The target is a DUF2218 domain-containing protein from Hyphomicrobiales, an order of bacteria. DUF stands for "domain of unknown function". The binder is a nanobody of 124 residues, and both chains are numbered sequentially from their first residue as shown.

Target sequence: MIKARTTVATPAASKYLQQLCKHFAHKAPATFDTKQGRVEFPFGLCELEARDNELAISCDSPDDLSMSKMQGVVGGHLERFAWREKLQVRWDQVHWDSGSDA

Starting nanobody: QVQLVESGGGLVQAGGSLTLSCVASGRTDSDYNMGWFRQAPGKEREFVAAIEWGGGLTNYADSVKGRFTISRDDAKNTVYLQMNSLKPEETAVYYCAAIDILSDPVVREKYDYWGQGTQVTVSS

Modelled complex:
């Protein structure tokens, strides 16, 4: 299991969380409100938290290829929605439990 | 409703190079993985290359690895296939195709949208 996280500084965290979740809700199982979101992609789980001045995103994927797809899809859409702020998403990838369940 | 238009096909000498382009239009949302397929006379349409939305992940048929490069420019809704060191057996109609962002782009049967194709002829 591969984990990755990003925190993006923005005063519009809730707006972007909702845009992301709404965009994917007709494509994948998704639940969200103004502060928290969860999307179950074929390549893993994406959880989002809107804080006052940052959007926190935490992703779990079964392998490196799936995580690459996750980061591209989620990060790319956030950068597209936040074009006016010119946000760039940088991920902290943590190799978590790749050995725990082994 | 997505419309795909290929261009850049033509006649080229063996060992030569050619760049194909595919412009997507229709929906304002470009959430598609994009692929190139080809069909030689008397043969089934086969996978050549794919590029995934957002991450730049690519997949290539073994027969073209190292010689072909797929790329995309999302701002222009355009996908490119750079073909180098072309061989006569690569003479075919090349098709651009689009599949949902969440689907595996190497699975031919899952592609929803197809272009009309562009002819590539490689003379020996």
């Amino acid at each position: 299991m591969i984990k990755a996280r990003t925190t993006v500084a923005t005063p519009a965290a809730s707006k972007y969380l909702q845009q992301l979740c709404k965009h994917f809700a007709h494509k994948a199982p998704a639940t969200f409100d103004t502060k928290q979101g969860r999307v179950e992609f074929p390549f893993g789980l994406c959880e989002l938290e809107a804080r006052d001045n940052e959007l926190a995103i935490s992703c779990d994927s079964p392998d490196d290829l799936s995580m690459s797809k996750m980061q591209g899809v989620v990060g790319g859409h956030l950068e597209r929605f936040a074009w006016r702020e010119k946000l760039q998403v940088r991920w902290d990838q943590v190799h978590w439990d790749s050995g725990s369940d082994a | 409703q997505v419309q795909l238009v290929e261009s850049g096909g033509g006649l080229v000498q063996a060992g030569g190079s050619l760049t194909l382009s595919c412009v997507a239009s229709g929906r304002t949302d470009s959430d598609y993985n994009m692929g190139w397929f080809r069909q030689a006379p008397g043969k089934e349409r086969e996978f050549v290359a794919a590029i995934e939305w957002g991450g730049g992940l690519t997949n290539y048929a073994d027969s073209v690895k190292g010689r072909f490069t797929i790329s995309r420019d999302d701002a222009k809704n355009t996908v490119y296939l750079q073909m180098n060191s072309l061989k006569p057996e690569e003479t075919a109609v090349y098709y651009c195709a689009a599949i949902d962002i969440l689907s595996d782009p190497v699975v031919r049967e899952k592609y929803d949208y197809w272009g009309q194709g562009t002819q590539v002829t490689v003379s020996s």

The site is mostly helical. One helix contributes His23, Phe24 and Lys27, and another runs from Leu65 through Ser68, Lys69, Gly72, Val73, Gly76 and His77 to Arg80. Beside them sits a greasy patch made by Phe41, Pro42 and Phe43. So the target offers two things: positive charge from its lysines and arginine, and hydrophobic surface.

The starting nanobody meets the site with three loops. In CDR1, Asp31 hydrogen-bonds to the target's His23 and His77 and forms a salt bridge with Arg80. In CDR2, Glu52 pairs with Lys69, Trp53 lies against Val73, Gly76 and His77, and Leu57 covers Ser68 and Lys69. In CDR3, Asp100 pairs with Lys27, Ile101 touches Lys27 and Val73, and Leu102 sits against Lys27 and the greasy patch.

Every structure here, and every gain or loss, is a computed estimate; nothing has been measured. Each step is judged against the working design, which changes only when a variant is predicted to beat it.

### Step 1: Ile101 to Pro

Will the target be bound less tightly after Ile101 to Pro, in CDR3? Yes, less tightly, by prediction, so the working design stays as it is. Ile101 rests on the target's Lys27 and Val73, while the model cannot settle where Pro101 goes. Proline restricts the backbone, which may disturb a loop that has to hold its neighbors in place.

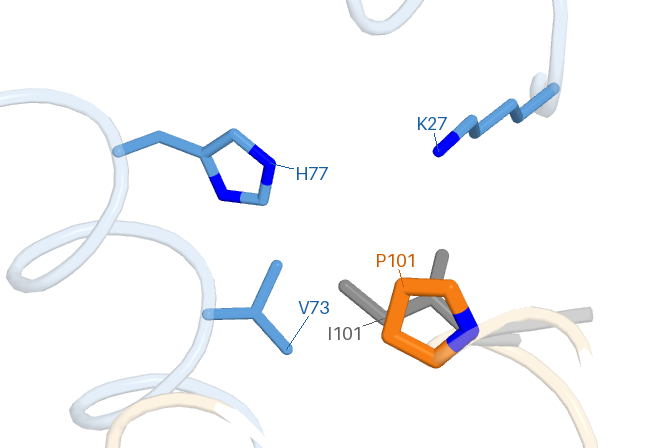
Ile101 (gray) to Pro (orange) in the nanobody, near the target's Lys27, Val73 and His77 (blue). These views use one predicted model apiece and draw its polar contacts as dashes; the text goes by what most predictions agree on, which may be fewer bonds.

### Step 2: Asp31 to Ser

Should I prioritize Asp31 to Ser, in CDR1, when choosing which binders to make? No, deprioritize it; predicted binding falls a long way, and Asp31 stays. The aspartate hydrogen-bonds to His23 and His77 and pairs with Arg80. The serine has no reliably modelled position. Serine is neutral, so it cannot replace the salt bridge, which probably accounts for part of the loss.

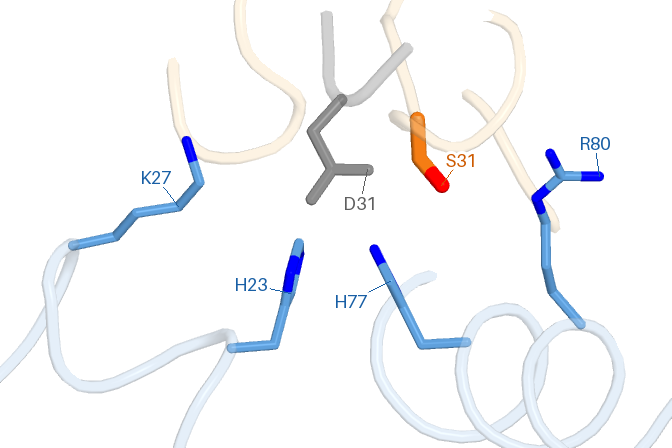
Asp31 to Ser, with the target's His23, Lys27, His77 and Arg80.

### Step 3: Gly54 to Ala

Is the Gly54 to Ala variant, in CDR2, better, worse, or the same as the working design for binding the target? Better, by prediction, and Ala54 is carried forward. Gly54 has only marginal contact with the target's Gly72, whereas Ala54 sits against it. The added methyl group is small and nonpolar, and it likely fills a little space without crowding the helix.

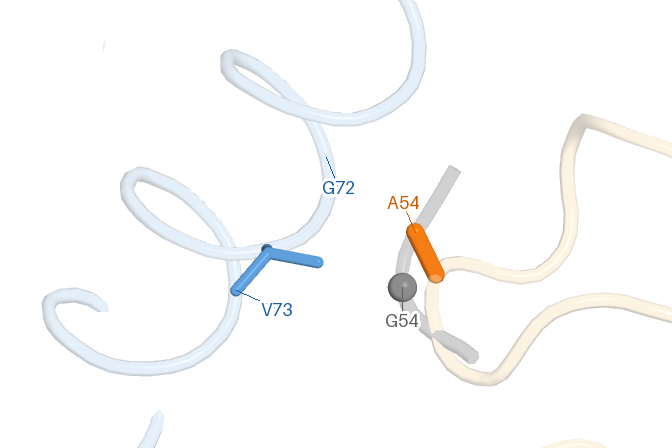
Gly54 to Ala, beside the target's Gly72 and Val73.

### Step 4: Trp53 to Tyr with Leu57 to Val

Will the target be bound less tightly after Trp53 to Tyr and Leu57 to Val, both in CDR2? Yes, much less tightly, according to the model, and neither is kept. In the working design Trp53 lies against Gly76, His77 and Arg80; Tyr53 keeps the first two but loses Arg80. Val57 still covers Ser68 and Lys69, as Leu57 does. Both new side chains are smaller, so lost contact area may be the cause, but the pair cannot be separated.

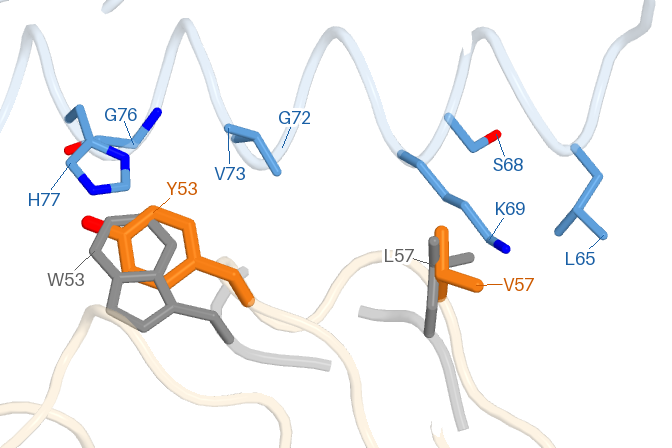
Trp53 to Tyr and Leu57 to Val, over the target's Leu65, Ser68, Lys69, Gly72, Val73, Gly76 and His77.

### Step 5: Glu52 to Trp with Ile101 to Leu

Should I prioritize Glu52 to Trp together with Ile101 to Leu when choosing which binders to make? No, deprioritize the pair; predicted binding falls, and the working design is unchanged. Trp52 still lies against the target's Lys69 but gives up Glu52's salt bridge with it. Leu101 touches Val73, just as Ile101 does. The missing charge pair is a plausible reason, though the two substitutions were only tested together.

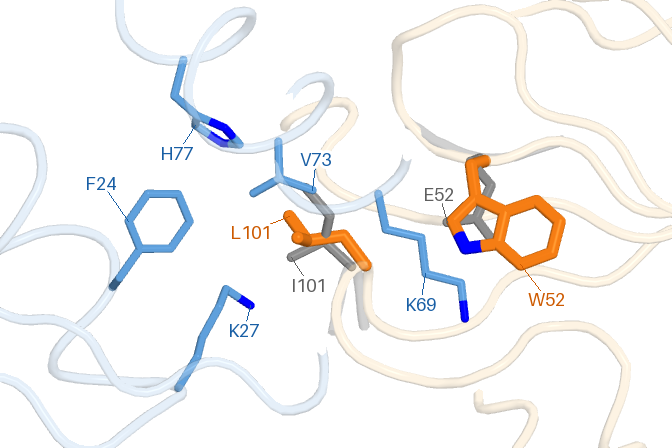
Glu52 to Trp and Ile101 to Leu, near the target's Phe24, Lys27, Lys69, Val73 and His77.

### Step 6: Ile101 to His

Is the Ile101 to His variant better, worse, or the same as the working design for binding the target? Worse, and by a large predicted margin, so Ile101 stays. On paper the contacts look richer: His101 still touches Val73 and adds a hydrogen bond to His77, and the binder's Asp100 now also rests against Lys27. The contacts therefore don't explain the drop.

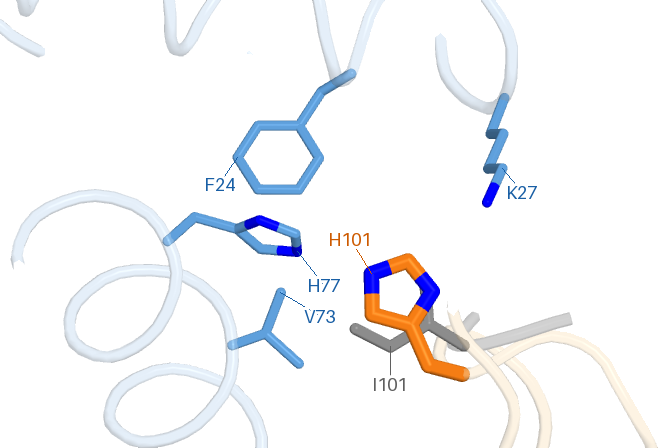
Ile101 to His, with the target's Phe24, Lys27, Val73 and His77.

### Step 7: Asp29 to Thr with Asp31 to Ser

Will the target be bound less tightly after Asp29 to Thr and Asp31 to Ser, both in CDR1? Yes, far less tightly in the prediction, and both aspartates remain. Asp29 only grazes His23, while Asp31 carries hydrogen bonds to His23 and His77 and the salt bridge with Arg80. Neither replacement is placed with confidence. The pair removes two negative charges facing a positive part of the target, a likely handicap.

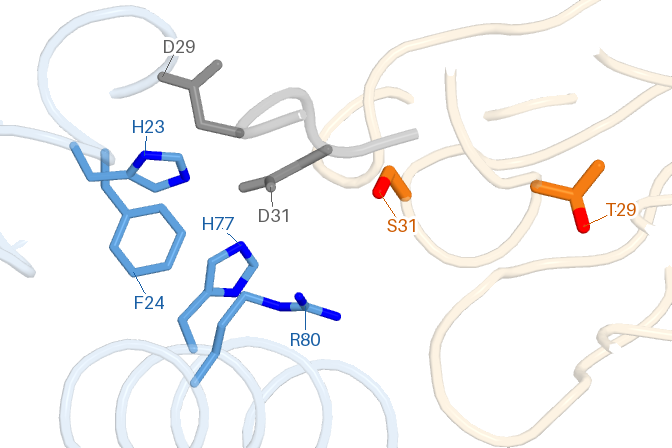
Asp29 to Thr and Asp31 to Ser, facing the target's His23, Phe24, His77 and Arg80.

### Step 8: Asp31 to Glu with Leu102 to Asp

Should I prioritize Asp31 to Glu with Leu102 to Asp when choosing which binders to make? No, deprioritize them; predicted binding falls sharply, and neither is adopted. Leu102 sits against the target's Lys27, Phe41, Pro42 and Phe43, and Asp31 keeps its polar contacts with His23, His77 and Arg80. Neither new side chain has a dependable position. A charged residue is a poor match for a greasy patch, but Glu31 may contribute to the loss too.

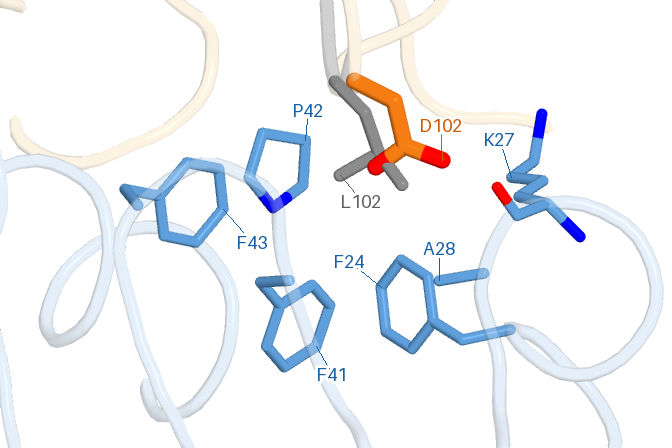
Leu102 to Asp, laid onto the earlier design's pose, near the target's Phe24, Lys27, Ala28, Phe41, Pro42 and Phe43.

### Step 9: Leu57 to Ile with Ile101 to Val

Is the variant with Leu57 to Ile and Ile101 to Val better, worse, or the same as the working design for binding the target? Better, the model predicts, and both substitutions are carried forward. Ile57 covers Ser68 and Lys69 as Leu57 did, while the smaller Val101 makes only slight contact with Val73. Elsewhere, the binder's Asp31 trades its salt bridge with Arg80 for one with Lys27. None of this clearly explains the gain, and neither substitution can claim it alone.

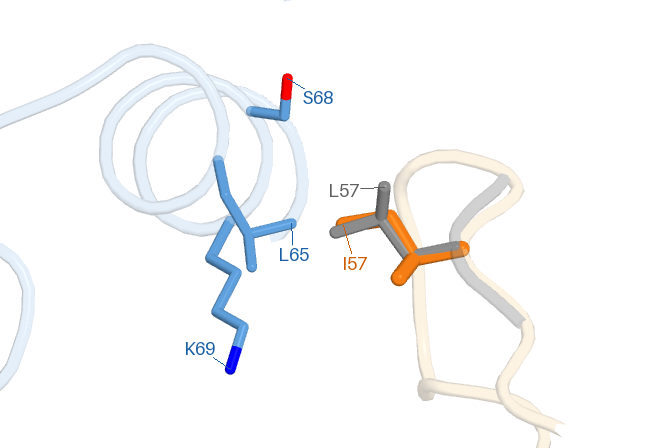
Leu57 to Ile, against the target's Leu65, Ser68 and Lys69.

### Step 10: Ile57 to Leu with Asp100 to Gly

Will the target be bound less tightly after Ile57 to Leu and Asp100 to Gly? Yes, less tightly, by prediction, so Ile57 and Asp100 stay. Leu57 actually touches more of the target, adding Leu65 to Ser68 and Lys69, and the backbone of the binder's Asp29 gains a hydrogen bond to Arg80. But Gly100 has no side chain with which to keep Asp100's salt bridge to Lys27. That loss is the likelier culprit, though this pair doesn't prove it.

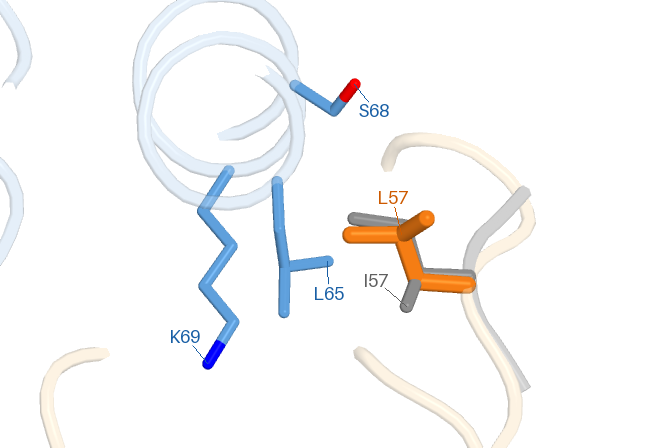
Ile57 to Leu, with the target's Leu65, Ser68 and Lys69.

### Step 11: Asp100 to Ala

Should I prioritize Asp100 to Ala when choosing which binders to make? No, deprioritize it; predicted binding falls heavily, and Asp100 is retained. This substitution stands alone, so the effect belongs to position 100. Ala100 loses the contact and salt bridge with Lys27, and the binder's Asp31 loses its own salt bridge with that lysine. Alanine carries no charge to offer Lys27, which fits the result.

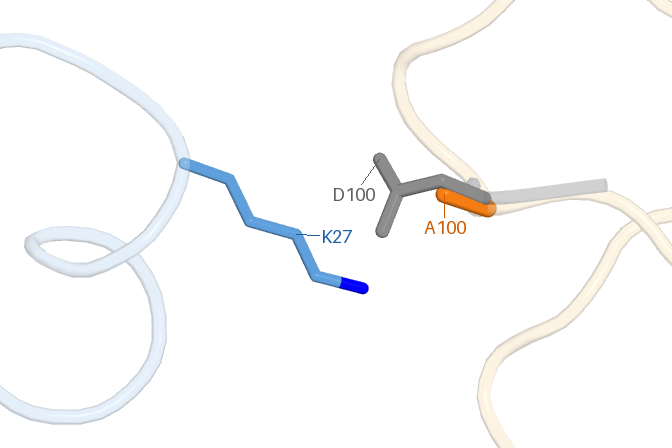
Asp100 to Ala, beside the target's Lys27.

### Step 12: Asp31 to Gln

Is the Asp31 to Gln variant better, worse, or the same as the working design for binding the target? Worse, by the model's estimate, and Asp31 stays. Gln31 touches His77 and Arg80, but the hydrogen bonds to His23 and His77 and the salt bridge with Lys27 are gone. Glutamine is polar but uncharged, so it probably cannot make up for the lost negative charge.

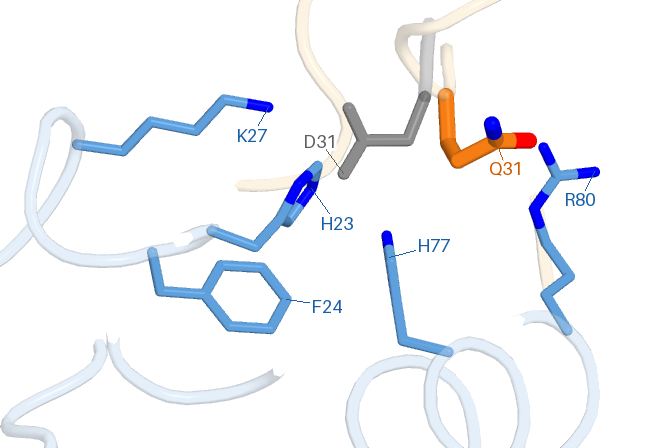
Asp31 to Gln, among the target's His23, Phe24, Lys27, His77 and Arg80.

### Step 13: Asp31 to Ile with Leu102 to Tyr

Will the target be bound less tightly after Asp31 to Ile and Leu102 to Tyr? Yes, much less tightly, the prediction says, and the working design holds. Asp31 supplies its charge and hydrogen bonds, while Leu102 now covers Phe24 as well as Lys27, Phe41, Pro42 and Phe43. The model finds no trustworthy placement for either replacement. Isoleucine cannot pair with a lysine, but Tyr102's share of the loss is unknown.

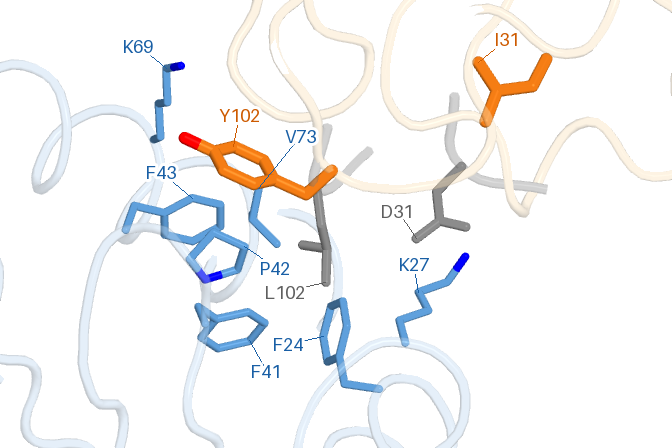
Asp31 to Ile and Leu102 to Tyr, laid onto the earlier design's pose, near the target's Phe24, Lys27, Phe41, Pro42, Phe43, Lys69 and Val73.

### Step 14: Asn33 to Arg with Ala54 to Gly

Should I prioritize Asn33 to Arg with Ala54 to Gly when choosing which binders to make? No, deprioritize them; predicted binding falls steeply, and both are dropped. Asn33 makes no steady contact with the target, but Arg33 puts a positive charge near the positive Lys69. Gly54 gives up Ala54's contact with Gly72. New hydrogen bonds to Lys69 from the backbones of Val101 and Ser103, and a salt bridge from Asp31 to Arg80, don't rescue the variant. Charge repulsion is a reasonable suspect, not an isolated one.

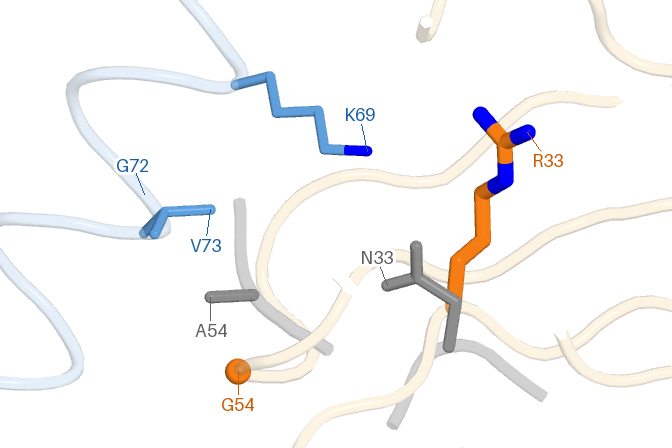
Asn33 to Arg and Ala54 to Gly, near the target's Lys69, Gly72 and Val73.

### Step 15: Ile57 to Gln

Is the Ile57 to Gln variant better, worse, or the same as the working design for binding the target? Worse, as predicted, so Ile57 stays. Ile57 covers Ser68 and Lys69, while Gln57 swaps that for a hydrogen bond to Ser68. The polar contact seems not to repay the lost hydrophobic one.

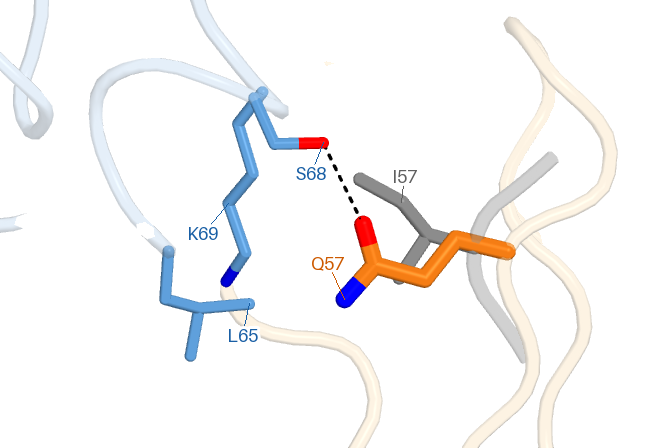
Ile57 to Gln, with the target's Leu65, Ser68 and Lys69.

### Step 16: Ile57 to Asn

Will the target be bound less tightly after Ile57 to Asn? Yes, less tightly, in the model's view, and Ile57 is kept. Asn57 also exchanges cover over Ser68 and Lys69 for a hydrogen bond to Ser68. Asparagine is shorter than glutamine but just as polar, so polarity again looks like the probable problem.

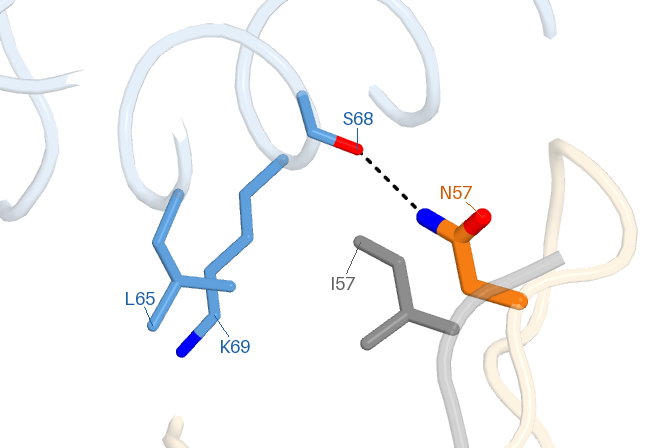
Ile57 to Asn, with the target's Leu65, Ser68 and Lys69.

### Step 17: Gly55 to Val with Leu102 to Glu

Should I prioritize Gly55 to Val with Leu102 to Glu when choosing which binders to make? No, deprioritize them; predicted binding drops by a wide margin, and neither is kept. Gly55 has only light contact with Gly72, while Leu102 covers Phe24, Lys27, Phe41, Pro42 and Phe43. Neither replacement gets a clear position. A charged glutamate suits that greasy patch badly, though Val55 could also be to blame.

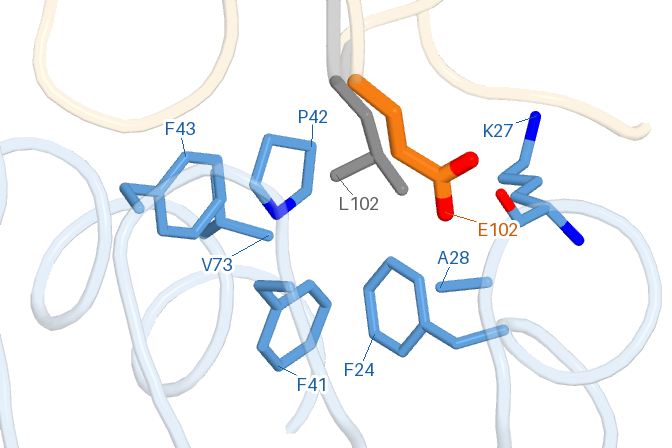
Leu102 to Glu, laid onto the earlier design's pose, near the target's Phe24, Lys27, Ala28, Phe41, Pro42, Phe43 and Val73.

### The final design

The best design is the one reached at step 9. It differs from the start by Gly54 to Ala, Leu57 to Ile and Ile101 to Val, and it is predicted to bind far better than the start. Confidence in its modelled interface is moderate.

Final nanobody: QVQLVESGGGLVQAGGSLTLSCVASGRTDSDYNMGWFRQAPGKEREFVAAIEWAGGITNYADSVKGRFTISRDDAKNTVYLQMNSLKPEETAVYYCAAIDVLSDPVVREKYDYWGQGTQVTVSS

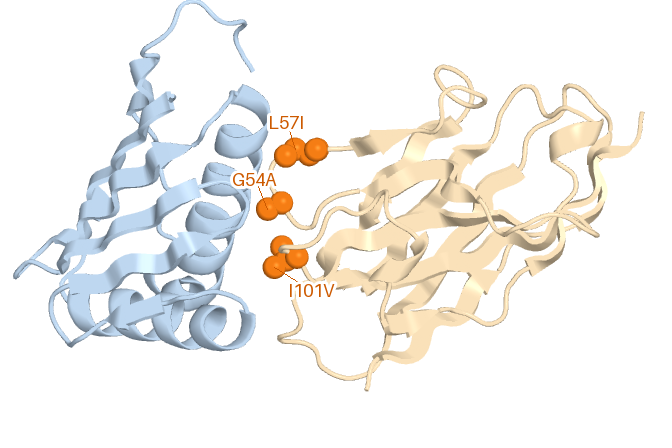
The whole final complex, with the target in pale blue, the nanobody in pale orange, and the side chains that differ from the start as orange spheres.

### What this target wants from a binder

The predictions favor negative charge facing the target's positive residues. Asp31 is the clearest case: serine and glutamine each lose ground there on their own, and no other replacement tried at that position helped. Asp100, opposite Lys27, also matters, since alanine alone costs a great deal. Glu52 probably plays a similar role against Lys69, but its only test came with a second substitution.

Hydrophobic side chains suit the rest. Position 57 favors a greasy residue over Ser68 and Lys69; glutamine and asparagine both fall short, while the choice between isoleucine and leucine remains unresolved. Leu102 looks well matched to Phe41, Pro42 and Phe43, and aspartate, tyrosine and glutamate all accompany large losses, though always alongside another substitution. Trp53 appears worth keeping, with the same caution.

Small details count too. Alanine at 54 is favored over glycine, next to Gly72. Position 101 accepts valine in the best design, while proline and histidine are predicted to hurt. The things to avoid are neutral replacements for Asp31 or Asp100, polar ones at 57 and, more tentatively, charge at 102 or added positive charge near Lys69.